User: A tyrosine flanked by a glutamate and a proline stands out on a loop of this target, a DUF1573 domain-containing protein from Bacteroidales. How does a minibinder meet it?

Target: MPMQAARKLTKISFDKLTYDFGTIYEKDGNATCTFRFVNEGKTPLVILRAQASCGCTVPSYPEYPIAPGDTAEMKVEYRTRHRPGEFSKYIFVYSNTKPDRTTLQIKGVVIPDNGGNSTKPSTRNYRSGELRTRTVSE

Starting binder: GRYLSAREFYRALIRKLGLKSEAELEALFAEQEREMSPDERRAMERMLRRVRRDARQRERHVRLFAEAFFLP

Predicted complex (target, then binder):
Amino acid sequence: MPMQAARKLTKISFDKLTYDFGTIYEKDGNATCTFRFVNEGKTPLVILRAQASCGCTVPSYPEYPIAPGDTAEMKVEYRTRHRPGEFSKYIFVYSNTKPDRTTLQIKGVVIPDNGGNSTKPSTRNYRSGELRTRTVSE
Amino acid sequence: GRYLSAREFYRALIRKLGLKSEAELEALFAEQEREMSPDERRAMERMLRRVRRDARQRERHVRLFAEAFFLP
């Protein structure tokens, strides 16, 4: 299955190829990061697809051609629910470039939500206003 | 934003490519699709759907699309 669009190749350059989330927490929800890239060539850059090694890893990228010299972002979401522990996942980015595939990596450690303390203040112990502690993230 | 109709996009593409009619555009699409990889075809199809959803950048999108898939 040779690629036929090879005659109009350009050059893609990412600001980084690996993003380390470090320690993240299942209770904080999904984690996201951004890989910025630039079209360093002379023809439009097309991201043909981005394939993640795991359904837990969801890449998002510009679906329209990127002009020469322009920058763009690939955003990656890692779904932490039910996935405690260390992770290392890859995103394979295919484009009209040489090489035609760029491999990105995300990694980190997910601390599990051990049944969450939904202590509440109480069975009947509602106070207007005060029951609403700072559980909402800013 | 308001999306661009397929007809408006194709009409602009006809002008950009110097074609005389929709029939010539259809022939050009058919010719190019024979040479495209599956990945390229899927990318082109996604871009056509996206441009129909964002009319504010029509001229830029038509130019980049033509340069990416049709112009040498």

Expert: That is target Y64, part of a patch with P44, V46, L48 and P65, bordered by the charged K8, R49, E63 and D70. The binder engages it mainly through helices 3 and 4. All structures and binding outcomes here are computed, and none is measured. Each step is compared with the baseline, the best design so far.

User: What does E67->I + F69->R do?

Expert: It is predicted to be very harmful. Binder E67 rests on target P44 and makes a backbone hydrogen bond with K8, while binder F69 grazes V46. The variant has no reliable placement, so its contacts cannot explain the loss.

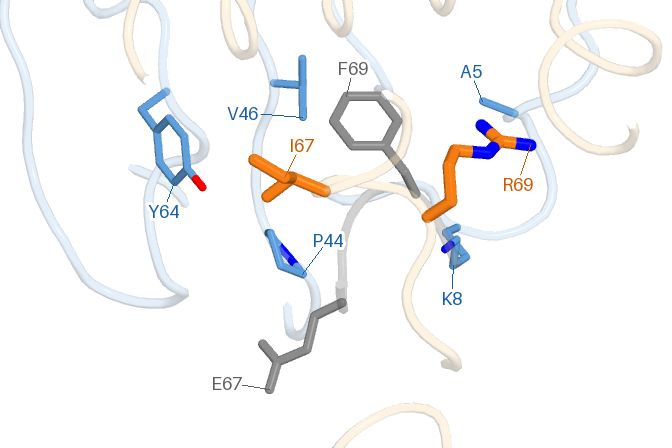
E67->I + F69->R is overlaid on the baseline pose near target K8, P44 and V46, with old side chains gray, new ones orange and target residues blue. In every panel, a dashed line is a polar contact in that particular model; a bond that most other predictions lack is treated as absent in the text.

User: And M47->Q + L64->E + L71->F?

Expert: Predicted affinity falls sharply, with no dependable pose. Binder M47 and L64 both cover target P65 and its neighbors, so polar replacements probably suit them poorly. Binder L71, linked to K8 by a backbone hydrogen bond, could also matter.

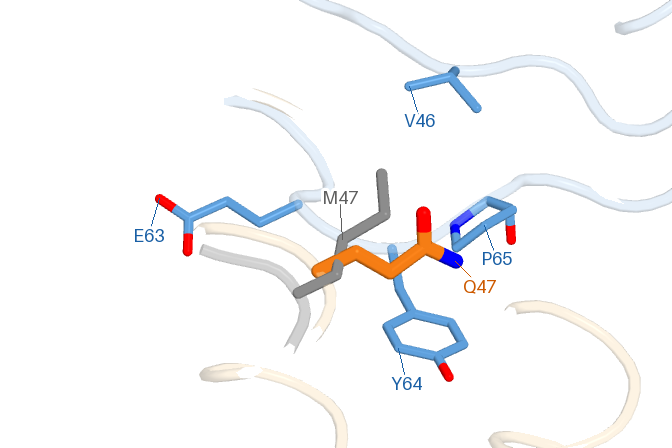
M47->Q is overlaid on the baseline pose beside target V46, E63, Y64 and P65.

User: What about V51->T + V62->L + F70->H?

Expert: This is expected to hurt, and the placement becomes uncertain. The binder's valines only brush target Y64, and its F70 has no stable contact, so the cause is unclear.

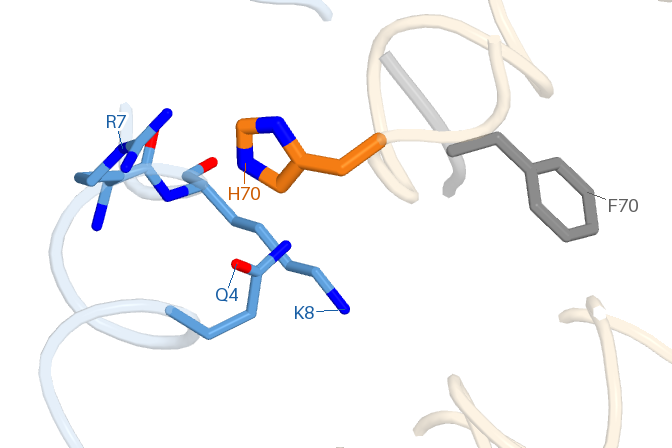
F70->H is shown with target Q4, R7 and K8.

User: How does R50->L + E67->R + A68->K fare?

Expert: It is predicted to bind much worse, without a trustworthy pose. Binder R50 lies against the acidic target E63, and leucine removes that complementary charge. Binder A68 sits on target P44 and P65, where a long, charged lysine may fit badly.

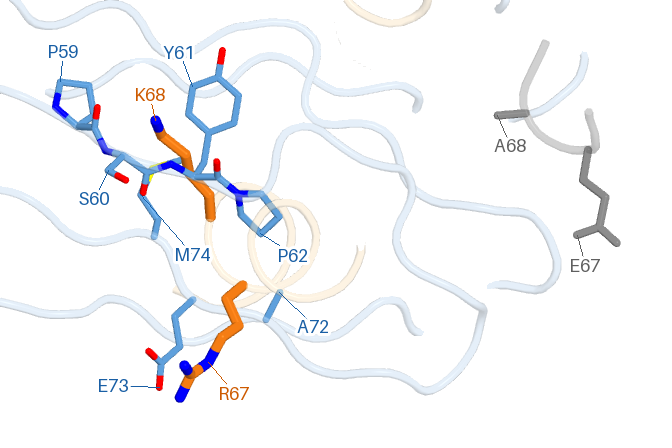
E67->R + A68->K is overlaid on the baseline pose, with target P59, Y61 and E73 among the residues drawn.

User: And F9->I + M47->R?

Expert: The pair is predicted to be strongly deleterious, and no clear pose emerges. Binder F9 hardly reaches target Y64, whereas M47 covers V46, E63, Y64 and P65. Putting a charge on that largely nonpolar surface is the likelier problem.

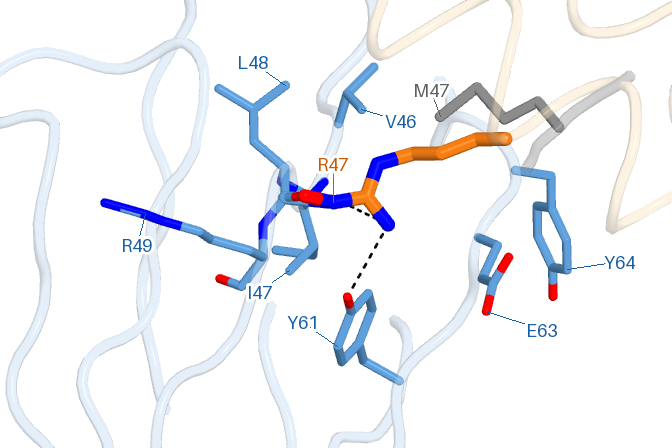
M47->R is shown near target V46, E63 and Y64.

User: What happens with E40->M + A55->G + P72->D?

Expert: Predicted affinity rises greatly, and this becomes the baseline. Binder M40 gives up the glutamate's hydrogen bond to the target A5 backbone, stays on L48 and reaches N96. Methionine plausibly suits that leucine better than a carboxylate does, though the substitutions are not separated. Binder position 55 stays clear of the target, 72 still grazes K8, and H61 stops packing on target Y64.

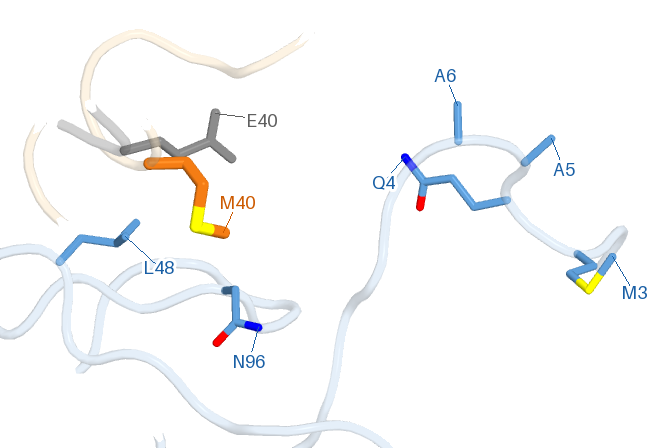
E40->M is shown with target A5, L48 and N96.

User: What about D39->R + A68->L?

Expert: It is predicted to be harmful. At binder position 39, a salt bridge with target R49 becomes a close approach of like charges, despite new packing on Y94. Binder L68 keeps target P44 but trades P65 for V46, and the pose shifts. Repulsion and added bulk may both contribute.

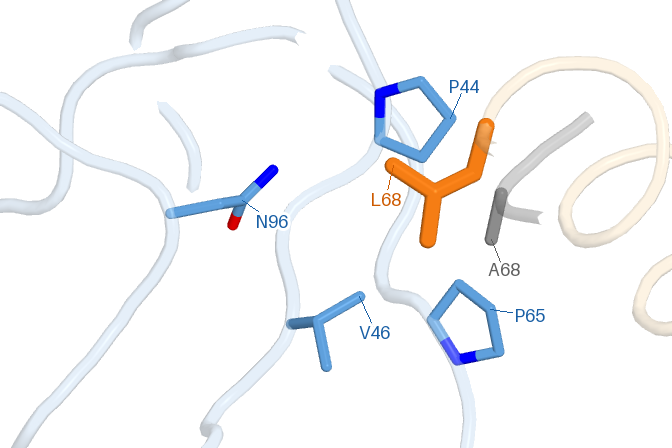
A68->L is shown with target P44, V46 and P65.

User: And F70->L + D72->P?

Expert: This is expected to help, and both substitutions are carried forward. Binder L70 loses a faint touch on target K8, while the restored P72 keeps one. Elsewhere, binder F69 settles onto target V46 and R50 leaves E63, so the benefit may be indirect.

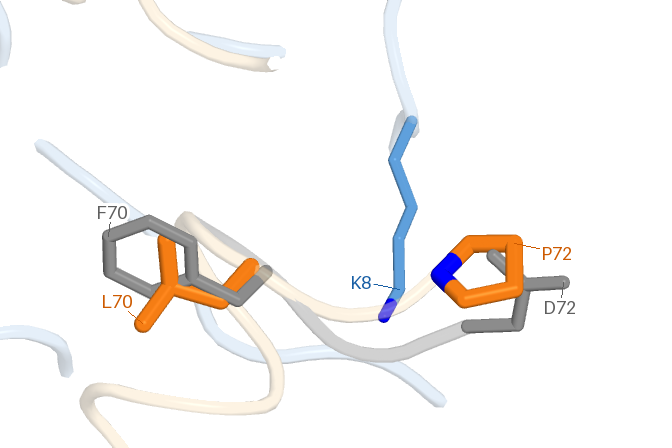
F70->L + D72->P is shown beside target K8.

User: What does A43->P + L64->S do?

Expert: Predicted affinity falls steeply. Binder S64 hydrogen-bonds to the target P65 backbone but gives up the leucine's packing on P44 and A67, probably a poor trade. Binder P43 gains packing on target V46 and L48, yet proline can distort a helix, and nearby D39 loses its own on L48 and R49.

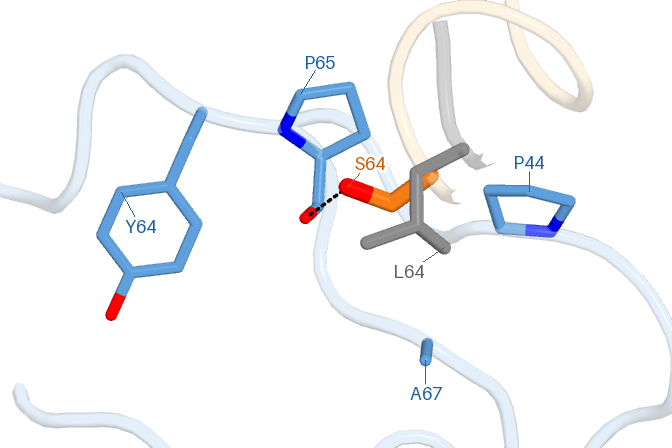
L64->S is shown with target P44, P65 and A67.

User: And A23->K + R58->K?

Expert: The pair is predicted to be neutral, so the baseline stays. Neither binder position contacts the target steadily, before or after.

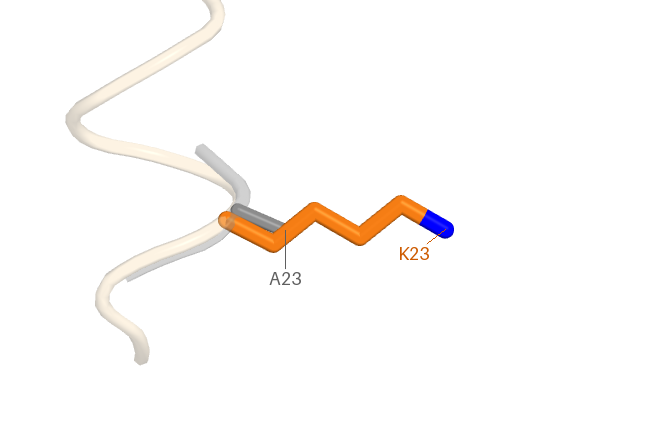
A23->K is shown, with no target residue close enough to draw.

User: How about D54->E + Q57->F?

Expert: It is predicted to be beneficial and becomes the baseline. Binder F57 lies on target Y64, as the glutamine does, and an aromatic ring may be a better partner for tyrosine. Binder E54 has no stable contact but cannot be ruled out. Packing also appears between binder M40, A43 and R50 and target V46, L48 and E63, respectively.

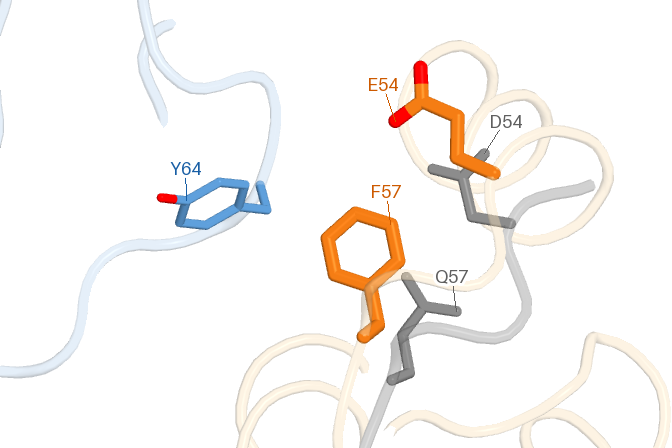
D54->E + Q57->F is shown with target Y64.

User: What about R60->Y + L64->R?

Expert: This is predicted to bind far worse. Binder Y60 reduces a salt bridge with target D70 to a hydrogen bond. Binder R64 keeps target P65 and A67 but loses P44, placing a charge on a nonpolar patch. Either change could be costly.

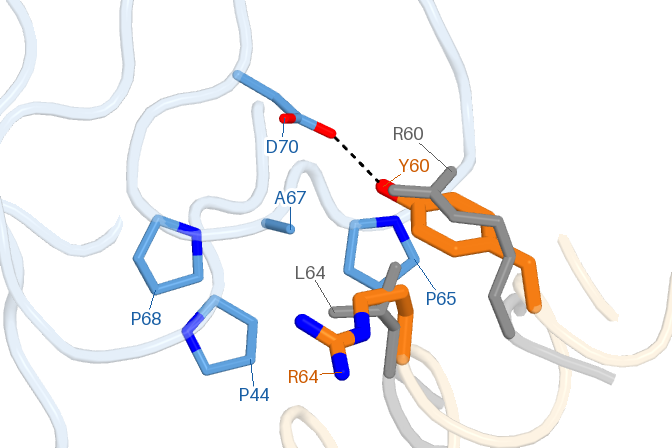
R60->Y + L64->R is shown with target P44, P65, A67 and D70.

User: And E67->P + P72->L?

Expert: It is expected to hurt badly, and the pose is unresolved. Proline could disrupt binder helix 4 where it meets target K8 and P44, although isoleucine and arginine at 67 also accompany large predicted losses. Binder P72 only skims K8.

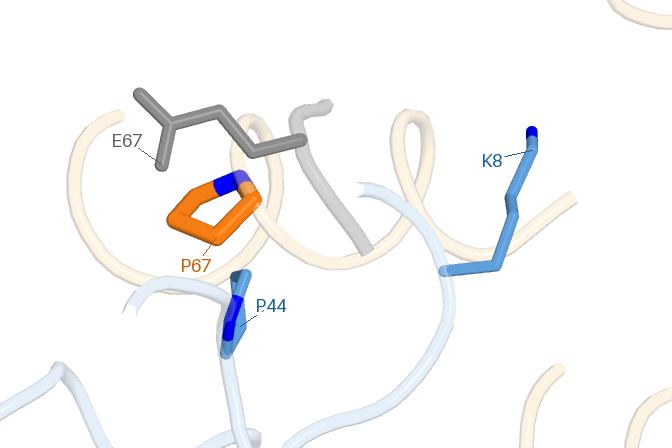
E67->P is shown with target K8 and P44.

User: What does E35->L + A68->R do?

Expert: Predicted affinity falls a long way. Binder L35 gains contact with target Q4. Binder R68 makes a backbone hydrogen bond with target K8, but brings like charges together and leaves P65. Binder F69 also loses target V46 and P65, suggesting that the larger residue unsettles its neighbor.

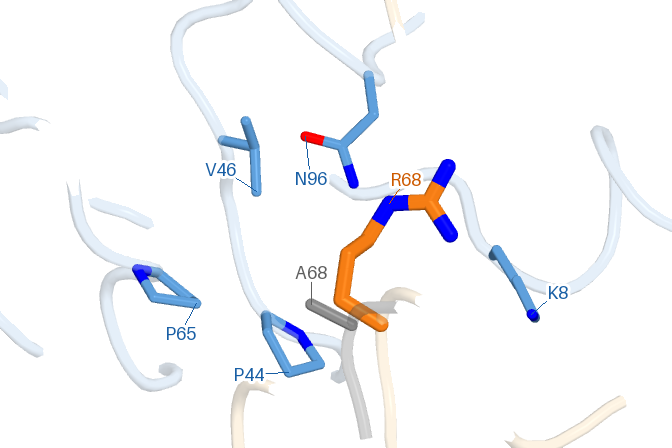
A68->R is shown with target K8, P44, V46 and P65.

User: And A68->D + F69->Y?

Expert: This is predicted to be highly deleterious, with no reliable placement. Both substitutions add polar groups where the binder covers target P44, V46 and P65. The drop with aspartate as well as arginine suggests that binder position 68 needs more than a particular charge.

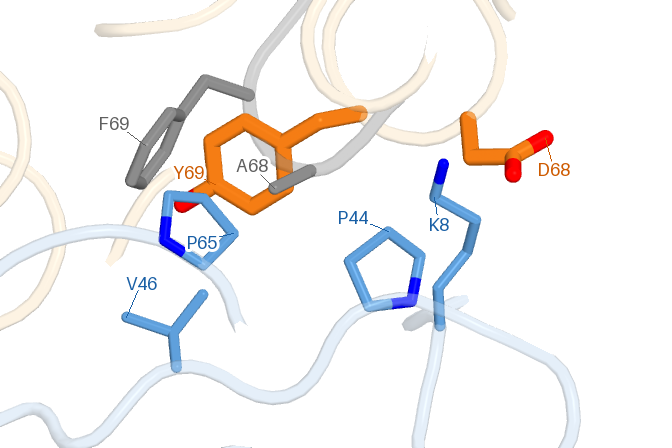
A68->D + F69->Y is overlaid on the baseline pose near target P44, V46 and P65.

User: How does D39->H + F69->K + L71->M fare?

Expert: It is predicted to bind much worse, and its pose is uncertain. The binder loses the acid that pairs with target R49 and the ring that covers V46 and P65, both plausible causes. The role of binder M71, at the backbone link to K8, is unknown.

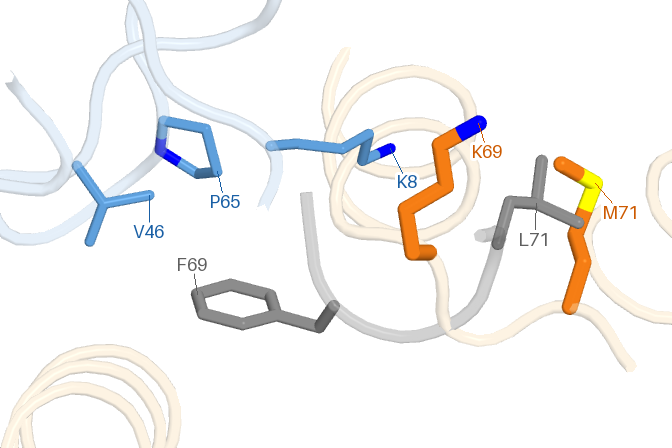
F69->K + L71->M is overlaid on the baseline pose near target K8, V46 and P65.

User: And E35->Y + R50->W?

Expert: It is predicted to be harmful. Binder W50 packs on target E63 and Y64 but cannot keep the salt bridge with E63, while binder Y35 finds no stable partner. The pose shifts, and binder R60 loses its bridge to target D70. The added packing apparently does not repay those losses.

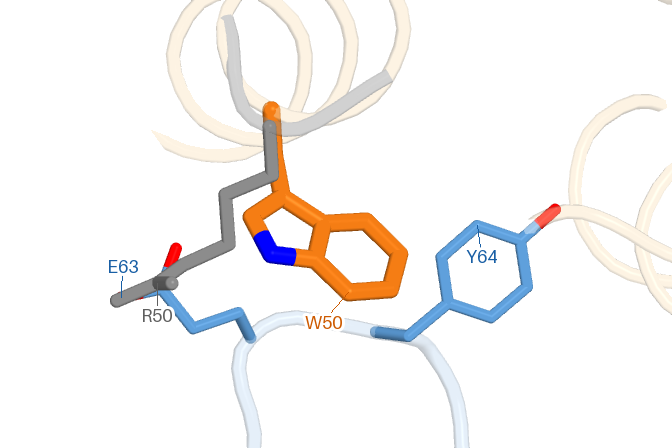
R50->W is shown with target E63 and Y64.

User: Which design comes out best, and what does this target want?

Expert: The best carries E40->M + D54->E + A55->G + Q57->F + F70->L. It is predicted to bind far better than the start, with a confidently modelled interface.

Final binder: GRYLSAREFYRALIRKLGLKSEAELEALFAEQEREMSPDMRRAMERMLRRVRREGRFRERHVRLFAEAFLLP

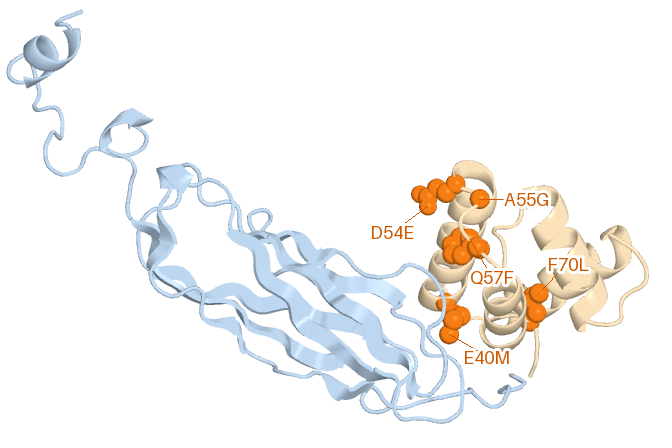
The final complex has the target in pale blue, the binder in pale orange and side chains that differ from the start as orange spheres.

Since every step combines substitutions, single-position preferences are inferences. The predictions favor a nonpolar center: binder M40 on target V46 and L48, M47 and F57 on Y64, and L64, a small A68 and F69 across P44, V46 and P65. Around it they favor matched charges, with binder D39 facing target R49, R50 facing E63 and R60 facing D70, and they favor keeping binder E67 and L71 for the backbone hydrogen bonds with target K8. They disfavor polar or charged residues at binder positions 47, 64 and 69, bulk at 68, proline within the contacting helices, and positive charges pressed against target K8 or R49.